A nanobody against yeast MSS4

Our starting design is a nanobody that sits on the guanine nucleotide exchange factor MSS4, from the yeast family Saccharomycetaceae, using its CDR2 and CDR3 loops. The structures are computed, and every effect on binding is a judgement drawn from a predicted interface, with nothing measured.

The target: MRAQCAFPGCHSAIIEITEPRTAQLPPDALESFQLMQRPDSKLGQFVIVDDVWDFDNIGVSKDLPNQSKPIEVSFNWNNKHYSVDRCIKYLICADCDRGPIGVVVHTKENQQLYILSLDSTSSK

The starting nanobody: QVQLVESGGGLVQAGGSLRLSCAASGLISDIDSVGWFRQAPGKEREFVAAILEGFPPNYADSVKGRFTISRDNSKNTQYLQMNSLKPEDTAVYYCAAVRGGRVLREHNVDYWGQGTQVTVSS

Predicted starting complex, target first:
């Protein structure tokens, strides 16, 4: 099963969805990250990798400006706990440039993670 | 339009070193993803190394620890430092570039160089 661009006429293959890559994030994470949401999608599941080169096809935005409010998102992934320190960039579809479908974050644990929303993509 | 010109290839003995350069010219302001591929005679072209601006570089397993990719934005040139060369590193090396912040993959390369030959003798 693969995450794909959900926009009509695109269907770019983004990344394989595997159990080690998936995580459940808090219910408000999609809004906190300011990500697009597919209509009627409320899975709360995300794909997480620690290497941007793990994506089959992905684009990144330019650096985001400093945020005036803290991002209050924490989660467990691969038996470790993470808390978002800041969002650095958006993830976007490489083929159609639409999104945002995910974020590049720096965590308080000093790790850079790439978090793709499964509520912003499709899985065909 | 963008042109990529490789240089620095040649003949070297096993265990030796070479440094490849790839100079970019033309409309290059939005090229954030660059890299190298190589093709040995009778084989498919394979990934070697890539840089996406702002991220750690990526390397093929066969070259990790021996090759280092770098970029000098003031000269619009990327480099591939190849150390501890082996006969299996013999190939034509191609510079590649992709517009925007896309992760470089062979299928999404926008611009290719013409290639430079690297030959590693035993």
């Amino acid at each position: 099963m693969r995450a794909q661009c959900a926009f009509p006429g695109c269907h770019s293959a983004i990344i394989e969805i595997t159990e080690p890559r998936t995580a459940q994030l808090p219910p408000d994470a999609l809004e906190s990250f300011q990500l697009m949401q597919r209509p009627d999608s409320k899975l709360g599941q995300f794909v997480i990798v620690d290497d941007v080169w793990d994506f089959d096809n992905i684009g990144v935005s330019k650096d985001l400006p400093n945020q005036s409010k803290p991002i209050e998102v924490s989660f467990n992934w691969n038996n470790k706990h993470y808390s978002v320190d800041r969002c650095i960039k958006y993830l976007i579809c490489a083929d159609c440039d639409r999104g945002p479908i995910g974020v590049v974050v720096h965590t308080k644990e000093n790790q850079q993670l790439y978090i793709l929303s499964l509520d912003s993509t499709s899985s065909k | 339009q963008v042109q990529l010109v490789e240089s620095g290839g040649g003949l070297v003995q096993a265990g030796g070193s070479l440094r490849l350069s790839c100079a970019a010219s033309g409309l290059i302001s939005d090229i954030d993803s660059v890299g190298w591929f190589r093709q040995a005679p009778g084989k498919e072209r394979e990934f070697v190394a890539a840089i996406l601006e702002g991220f750690p570089p990526n390397y093929a397993d066969s070259v990790k620890g021996r090759f280092t990719i770098s970029r000098d934005n003031s000269k619009n040139t990327q480099y591939l430092q190849m150390n501890s060369l082996k006969p299996e590193d013999t190939a034509v090396y191609y510079c590649a570039a992709v517009r925007g912040g896309r992760v470089l993959r062979e299928h999404n390369v926008d611009y290719w160089g013409q290639g430079t030959q690297v030959t590693v003798s035993s």

Numbering runs sequentially along each chain, without an antibody scheme. The binder's CDR2 gathers around the target's Trp53 and reaches toward Val60 and Lys89. CDR3 pairs backbone to backbone with a target strand, binder Gly101 to Val60 and binder Val103 to Ile58. Each design mutates the incumbent, our best binder so far.

We begin with Gly101Ser in CDR3, where glycine offers only that backbone hydrogen bond. With this mutation, binding would probably be greatly improved. Serine keeps the bond and rests against target Val60, while binder Val103 gains contact with target Val52 and Asn57. The side chain may help seat the loop, and this design becomes the incumbent.

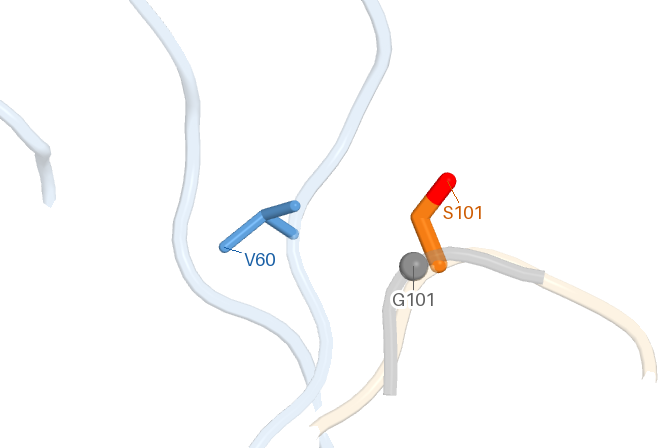
Gly101Ser beside target Val60, with the old side chain gray, the new one orange and target residues blue. The close-ups each come from a single predicted structure, whose polar contacts are dashed; some don't hold up in repeat predictions, and the text doesn't count them.

Next is Asn58Arg in CDR2, where asparagine lies against target Trp53. This binder should bind far less avidly than the incumbent. Arginine still touches Trp53 and adds a salt bridge to target Asp51, so the contacts do not explain the loss.

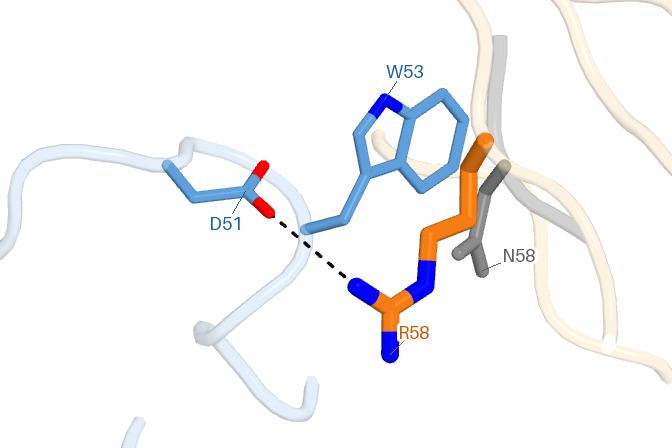
Asn58Arg with target Asp51 and Trp53.

Arg105Asn changes a CDR3 residue that hydrogen bonds to the target's backbone at Trp53, Phe55 and Asp56. Carrying it, the binder is predicted to bind worse. Asparagine bonds to target Asp56 and Asn57 but gives up Trp53 and Phe55, and nearby packing shifts. It probably lacks the reach to span that stretch of backbone.

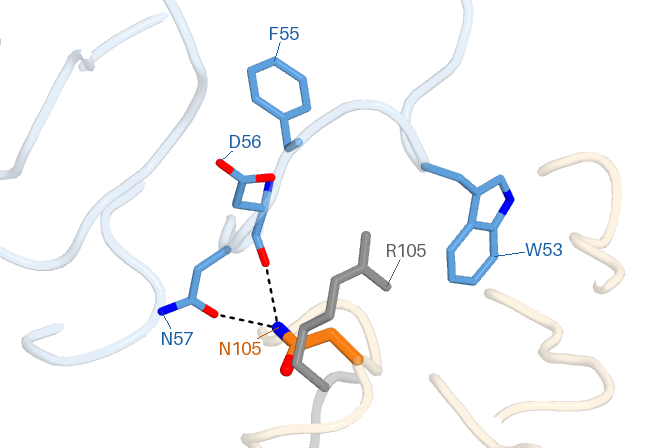
Arg105Asn with target Trp53, Phe55, Asp56 and Asn57.

Pro57Thr/Ser101Glu alters a CDR2 proline that grazes target Trp53, along with the serine against Val60. Our calculations indicate that the pair strongly disfavors complex formation. No reliable pose emerges, and we cannot separate the two mutations.

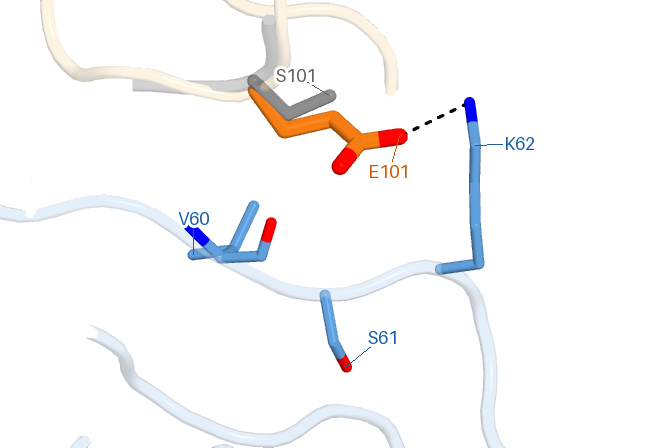
Ser101Glu with target Val60, Ser61 and Lys62.

Now consider Val103Leu, where valine nestles among target Val52, Trp53, Asn57 and Ile58. If it were made, binding would probably be about the same. Leucine keeps the backbone bond and trades Asn57 for target Phe55, apparently an even exchange. The incumbent keeps valine.

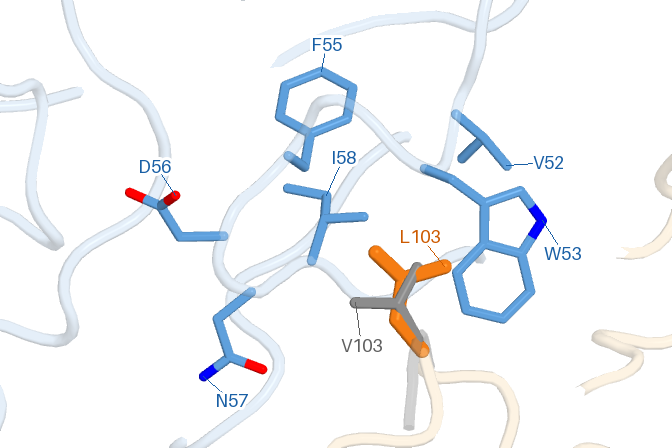
Val103Leu with target Val52, Trp53, Ile58 and their neighbors.

Val103Met puts a longer, unbranched side chain in that same spot. The binder should bind much less avidly, and the prediction cannot place it with confidence. Perhaps methionine has the wrong shape, but we have no dependable contacts to check.

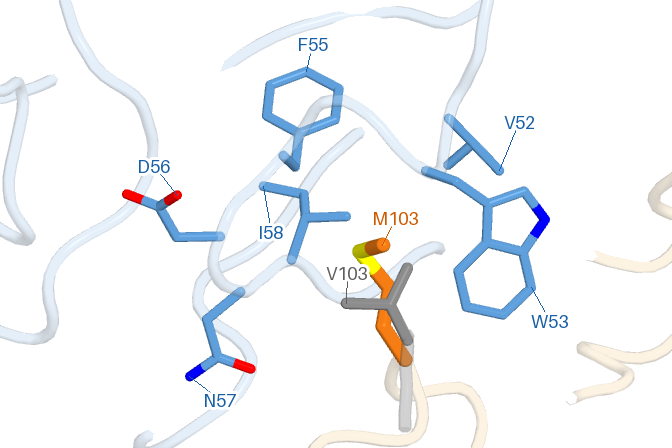
Val103Met with target Val52, Trp53, Ile58 and their neighbors.

Ser101Thr/Leu104Ala changes the serine against target Val60 and a CDR3 leucine that only brushes Trp53. With both, the binder is expected to bind far worse. Its placement is again uncertain, and either mutation could be responsible.

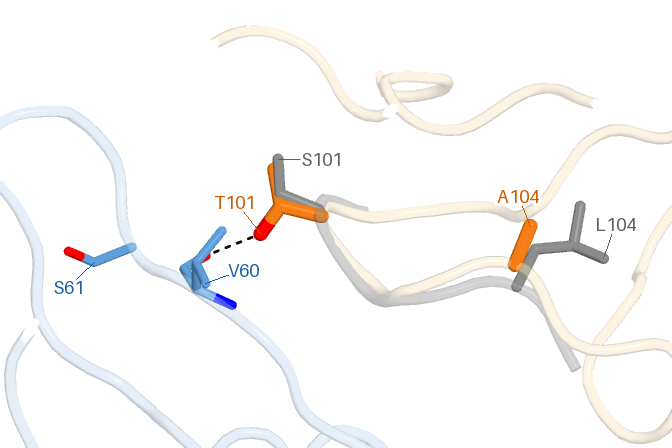
Ser101Thr/Leu104Ala with target Val60 and Ser61.

Ser101Tyr/Asn108Arg replaces the same serine and a CDR3 asparagine at the fringe of target Asn57. Our calculations indicate that this pair favors complex formation. Tyrosine keeps the backbone bond, lies across target Val60, Ser61 and Lys89, and hydrogen bonds to that lysine. Arginine forms a salt bridge with target Asp95, while binder Val103 loses touch with Val52. Either mutation could be helping, and both enter the incumbent.

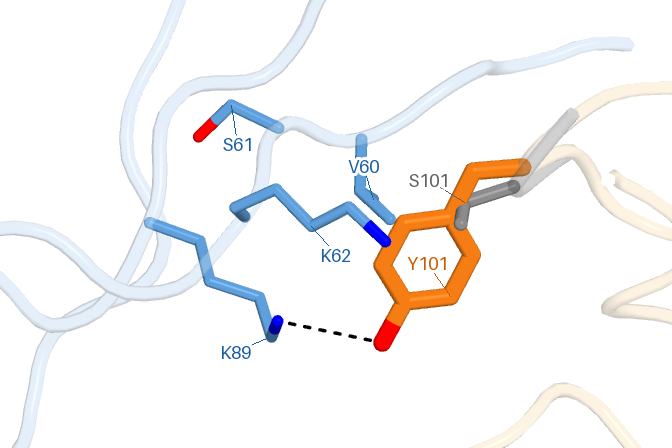
Ser101Tyr with target Val60, Ser61, Lys62 and Lys89.

Pro57Ile/Tyr101Phe swaps the proline near target Trp53 and removes the hydroxyl that meets Lys89. If these changes were made, binding would probably be badly compromised. Isoleucine stays peripheral, and phenylalanine retains only its Val60 contacts. The lost hydroxyl is a suspect, but so is the loss of proline's rigidity.

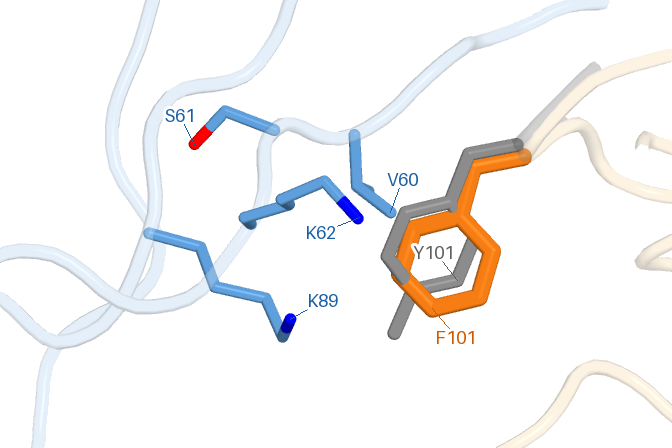
Tyr101Phe with target Val60, Ser61, Lys62 and Lys89.

Phe55Val shrinks the CDR2 ring that lies against target Val52, Val60, Lys89 and Tyr114. This binder should bind far less avidly than the incumbent. Valine touches only target Val52 and Trp53, and binder Tyr101 slips off Ser61. The smaller side chain presumably cannot cover the patch.

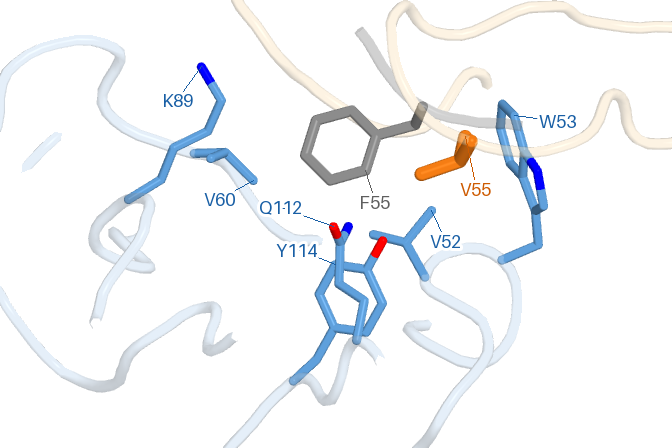
Phe55Val with target Val52, Trp53, Val60, Lys89, Gln112 and Tyr114.

We return to Val103Leu, now alongside Tyr101 and Arg108, with valine touching target Trp53, Asn57 and Ile58. Carrying leucine, the binder is predicted to bind better. It reaches target Val52 and Phe55, and binder His107 gains a hydrogen bond to Asn57. Earlier, valine already touched Val52, so leucine may now be filling a gap that did not exist then. This is our new incumbent.

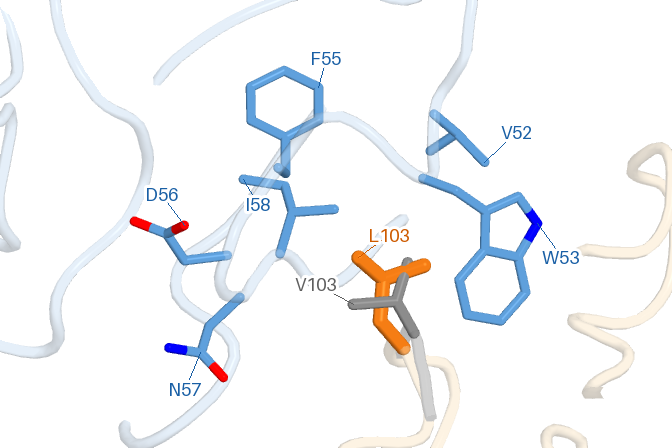
Val103Leu with target Val52, Trp53, Phe55, Ile58 and their neighbors.

Tyr101Gly/Asp110Glu removes the ring on target Val60 and Ser61, with its bond to Lys89, and lengthens a CDR3 residue that has no lasting target contact. Our calculations indicate that the pair disfavors binding. Glycine keeps just the backbone bond, and glutamate stays clear of the target. Binder His107 releases Asn57, while Arg108 finds target Ser12. Losing tyrosine is the likelier cause, though it is not isolated here.

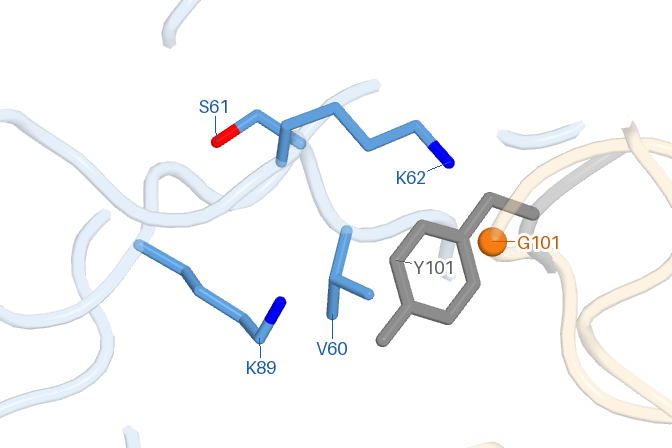
Tyr101Gly with target Val60, Ser61, Lys62 and Lys89.

Arg108Gly removes a side chain that lies on target Asn57, hydrogen bonds to it and pairs with Asp95. Binding would probably be severely compromised. Glycine makes no persistent contact, and binder His107 also loses its bond to Asn57. The cause could be the missing contacts or a more flexible loop.

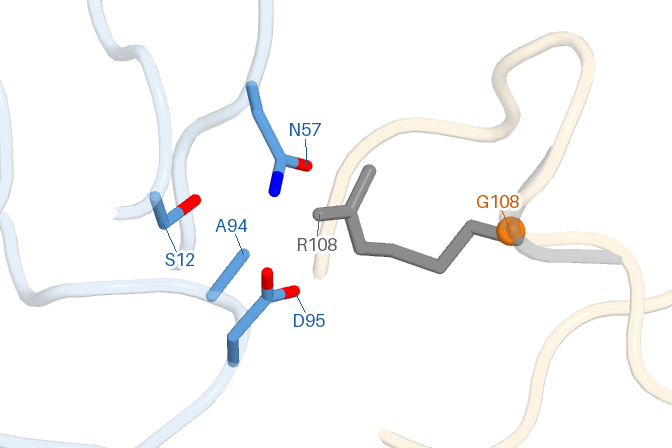
Arg108Gly with target Ser12, Asn57, Ala94 and Asp95.

Leu103Thr puts a small polar residue where leucine meets target Val52, Trp53, Phe55 and Ile58. The binder should bind less avidly. Threonine adds a hydrogen bond to the Ile58 backbone but packs only against Trp53, and binder His107 and Arg108 let go of Asn57. The added bond seems poor compensation for the hydrophobic contact.

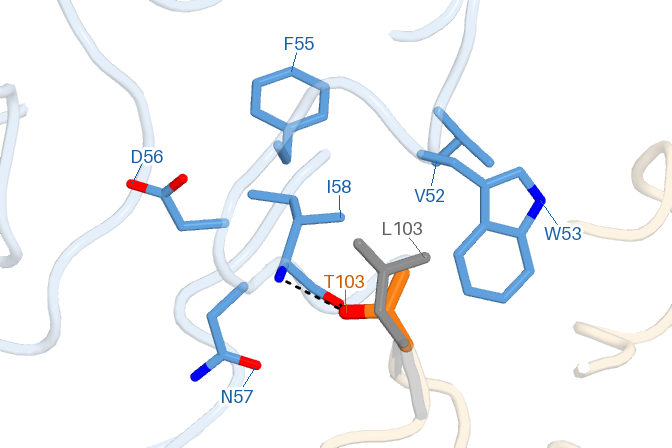
Leu103Thr with target Val52, Trp53, Phe55, Ile58 and their neighbors.

Tyr101Phe, by itself, removes just the hydroxyl that bonds to target Lys89. Carrying it, the binder is predicted to bind far worse. The ring still lies on Val60, Ser61 and Lys89, which points to the hydroxyl as important. Since the design with glycine here suffered less, a bare ring against the charged lysine may carry a cost of its own.

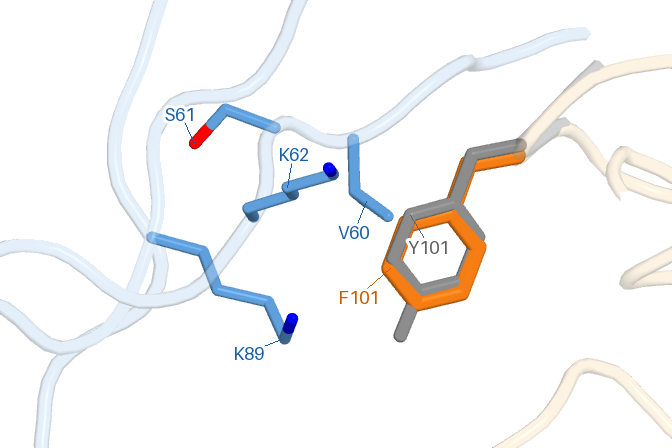
Tyr101Phe with target Val60, Ser61, Lys62 and Lys89.

Arg108Asn restores the original residue in place of the arginine on target Asn57 and Asp95. Our calculations indicate that it is roughly neutral, and the incumbent stands. Asparagine only skims Asn57, so the salt bridge appears dispensable. Glycine's penalty may therefore reflect loop flexibility, and tyrosine probably supplied most of the gain from Ser101Tyr/Asn108Arg.

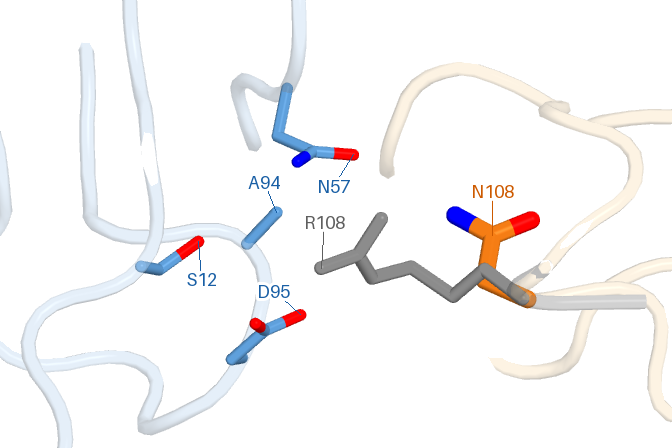
Arg108Asn with target Ser12, Asn57, Ala94 and Asp95.

Ile51Trp enlarges a CDR2 residue that scarcely meets target Trp53. If it were made, binding would probably be compromised. Tryptophan is just as peripheral, so the contacts offer no explanation.

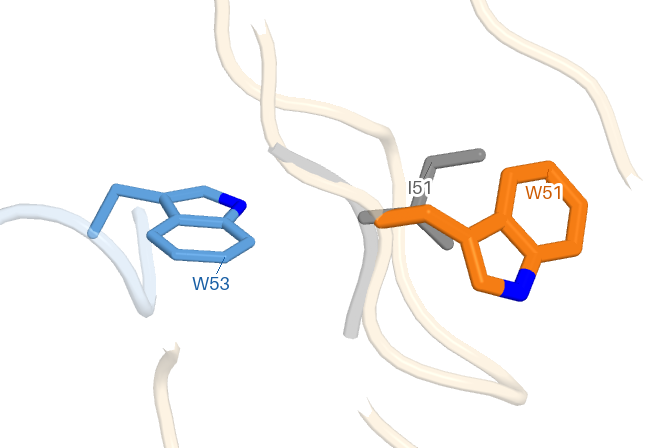
Ile51Trp with target Trp53.

The best design overall is Gly101Tyr/Val103Leu/Asn108Arg. Its modelled interface is confident, and it is predicted to bind far better than the starting nanobody.

Its sequence: QVQLVESGGGLVQAGGSLRLSCAASGLISDIDSVGWFRQAPGKEREFVAAILEGFPPNYADSVKGRFTISRDNSKNTQYLQMNSLKPEDTAVYYCAAVRGYRLLREHRVDYWGQGTQVTVSS

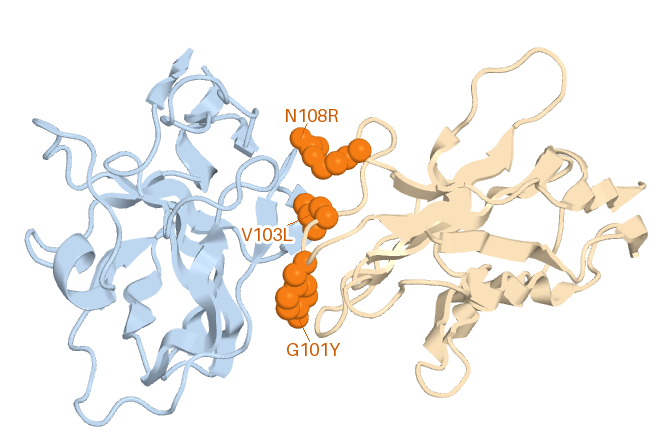
The whole final complex, with the target pale blue, the binder pale orange and the side chains that differ from the start as orange spheres.

So what does this target want? The predictions favor a CDR3 that pairs with the backbone of target Ile58 and Val60, while CDR2 surrounds Trp53. On the binder, they favor tyrosine at 101, its hydroxyl reaching target Lys89, and with it leucine at 103, filling the hydrophobic patch of target Val52, Trp53, Phe55 and Ile58. They favor keeping the binder's large Phe55 ring against target Val60 and Tyr114, and its long Arg105 along the backbone beside Trp53. Binder position 108 accepts arginine or asparagine.

They argue against phenylalanine at binder position 101, methionine or threonine at 103, glycine at 108, valine at 55, asparagine at 105, arginine at 58 and tryptophan at 51. Both designs that replace binder Pro57 also fare poorly, though each carries another mutation. In these predictions, a new salt bridge is no guarantee of a gain, and a mutation that looks neutral can become useful once its neighbors change.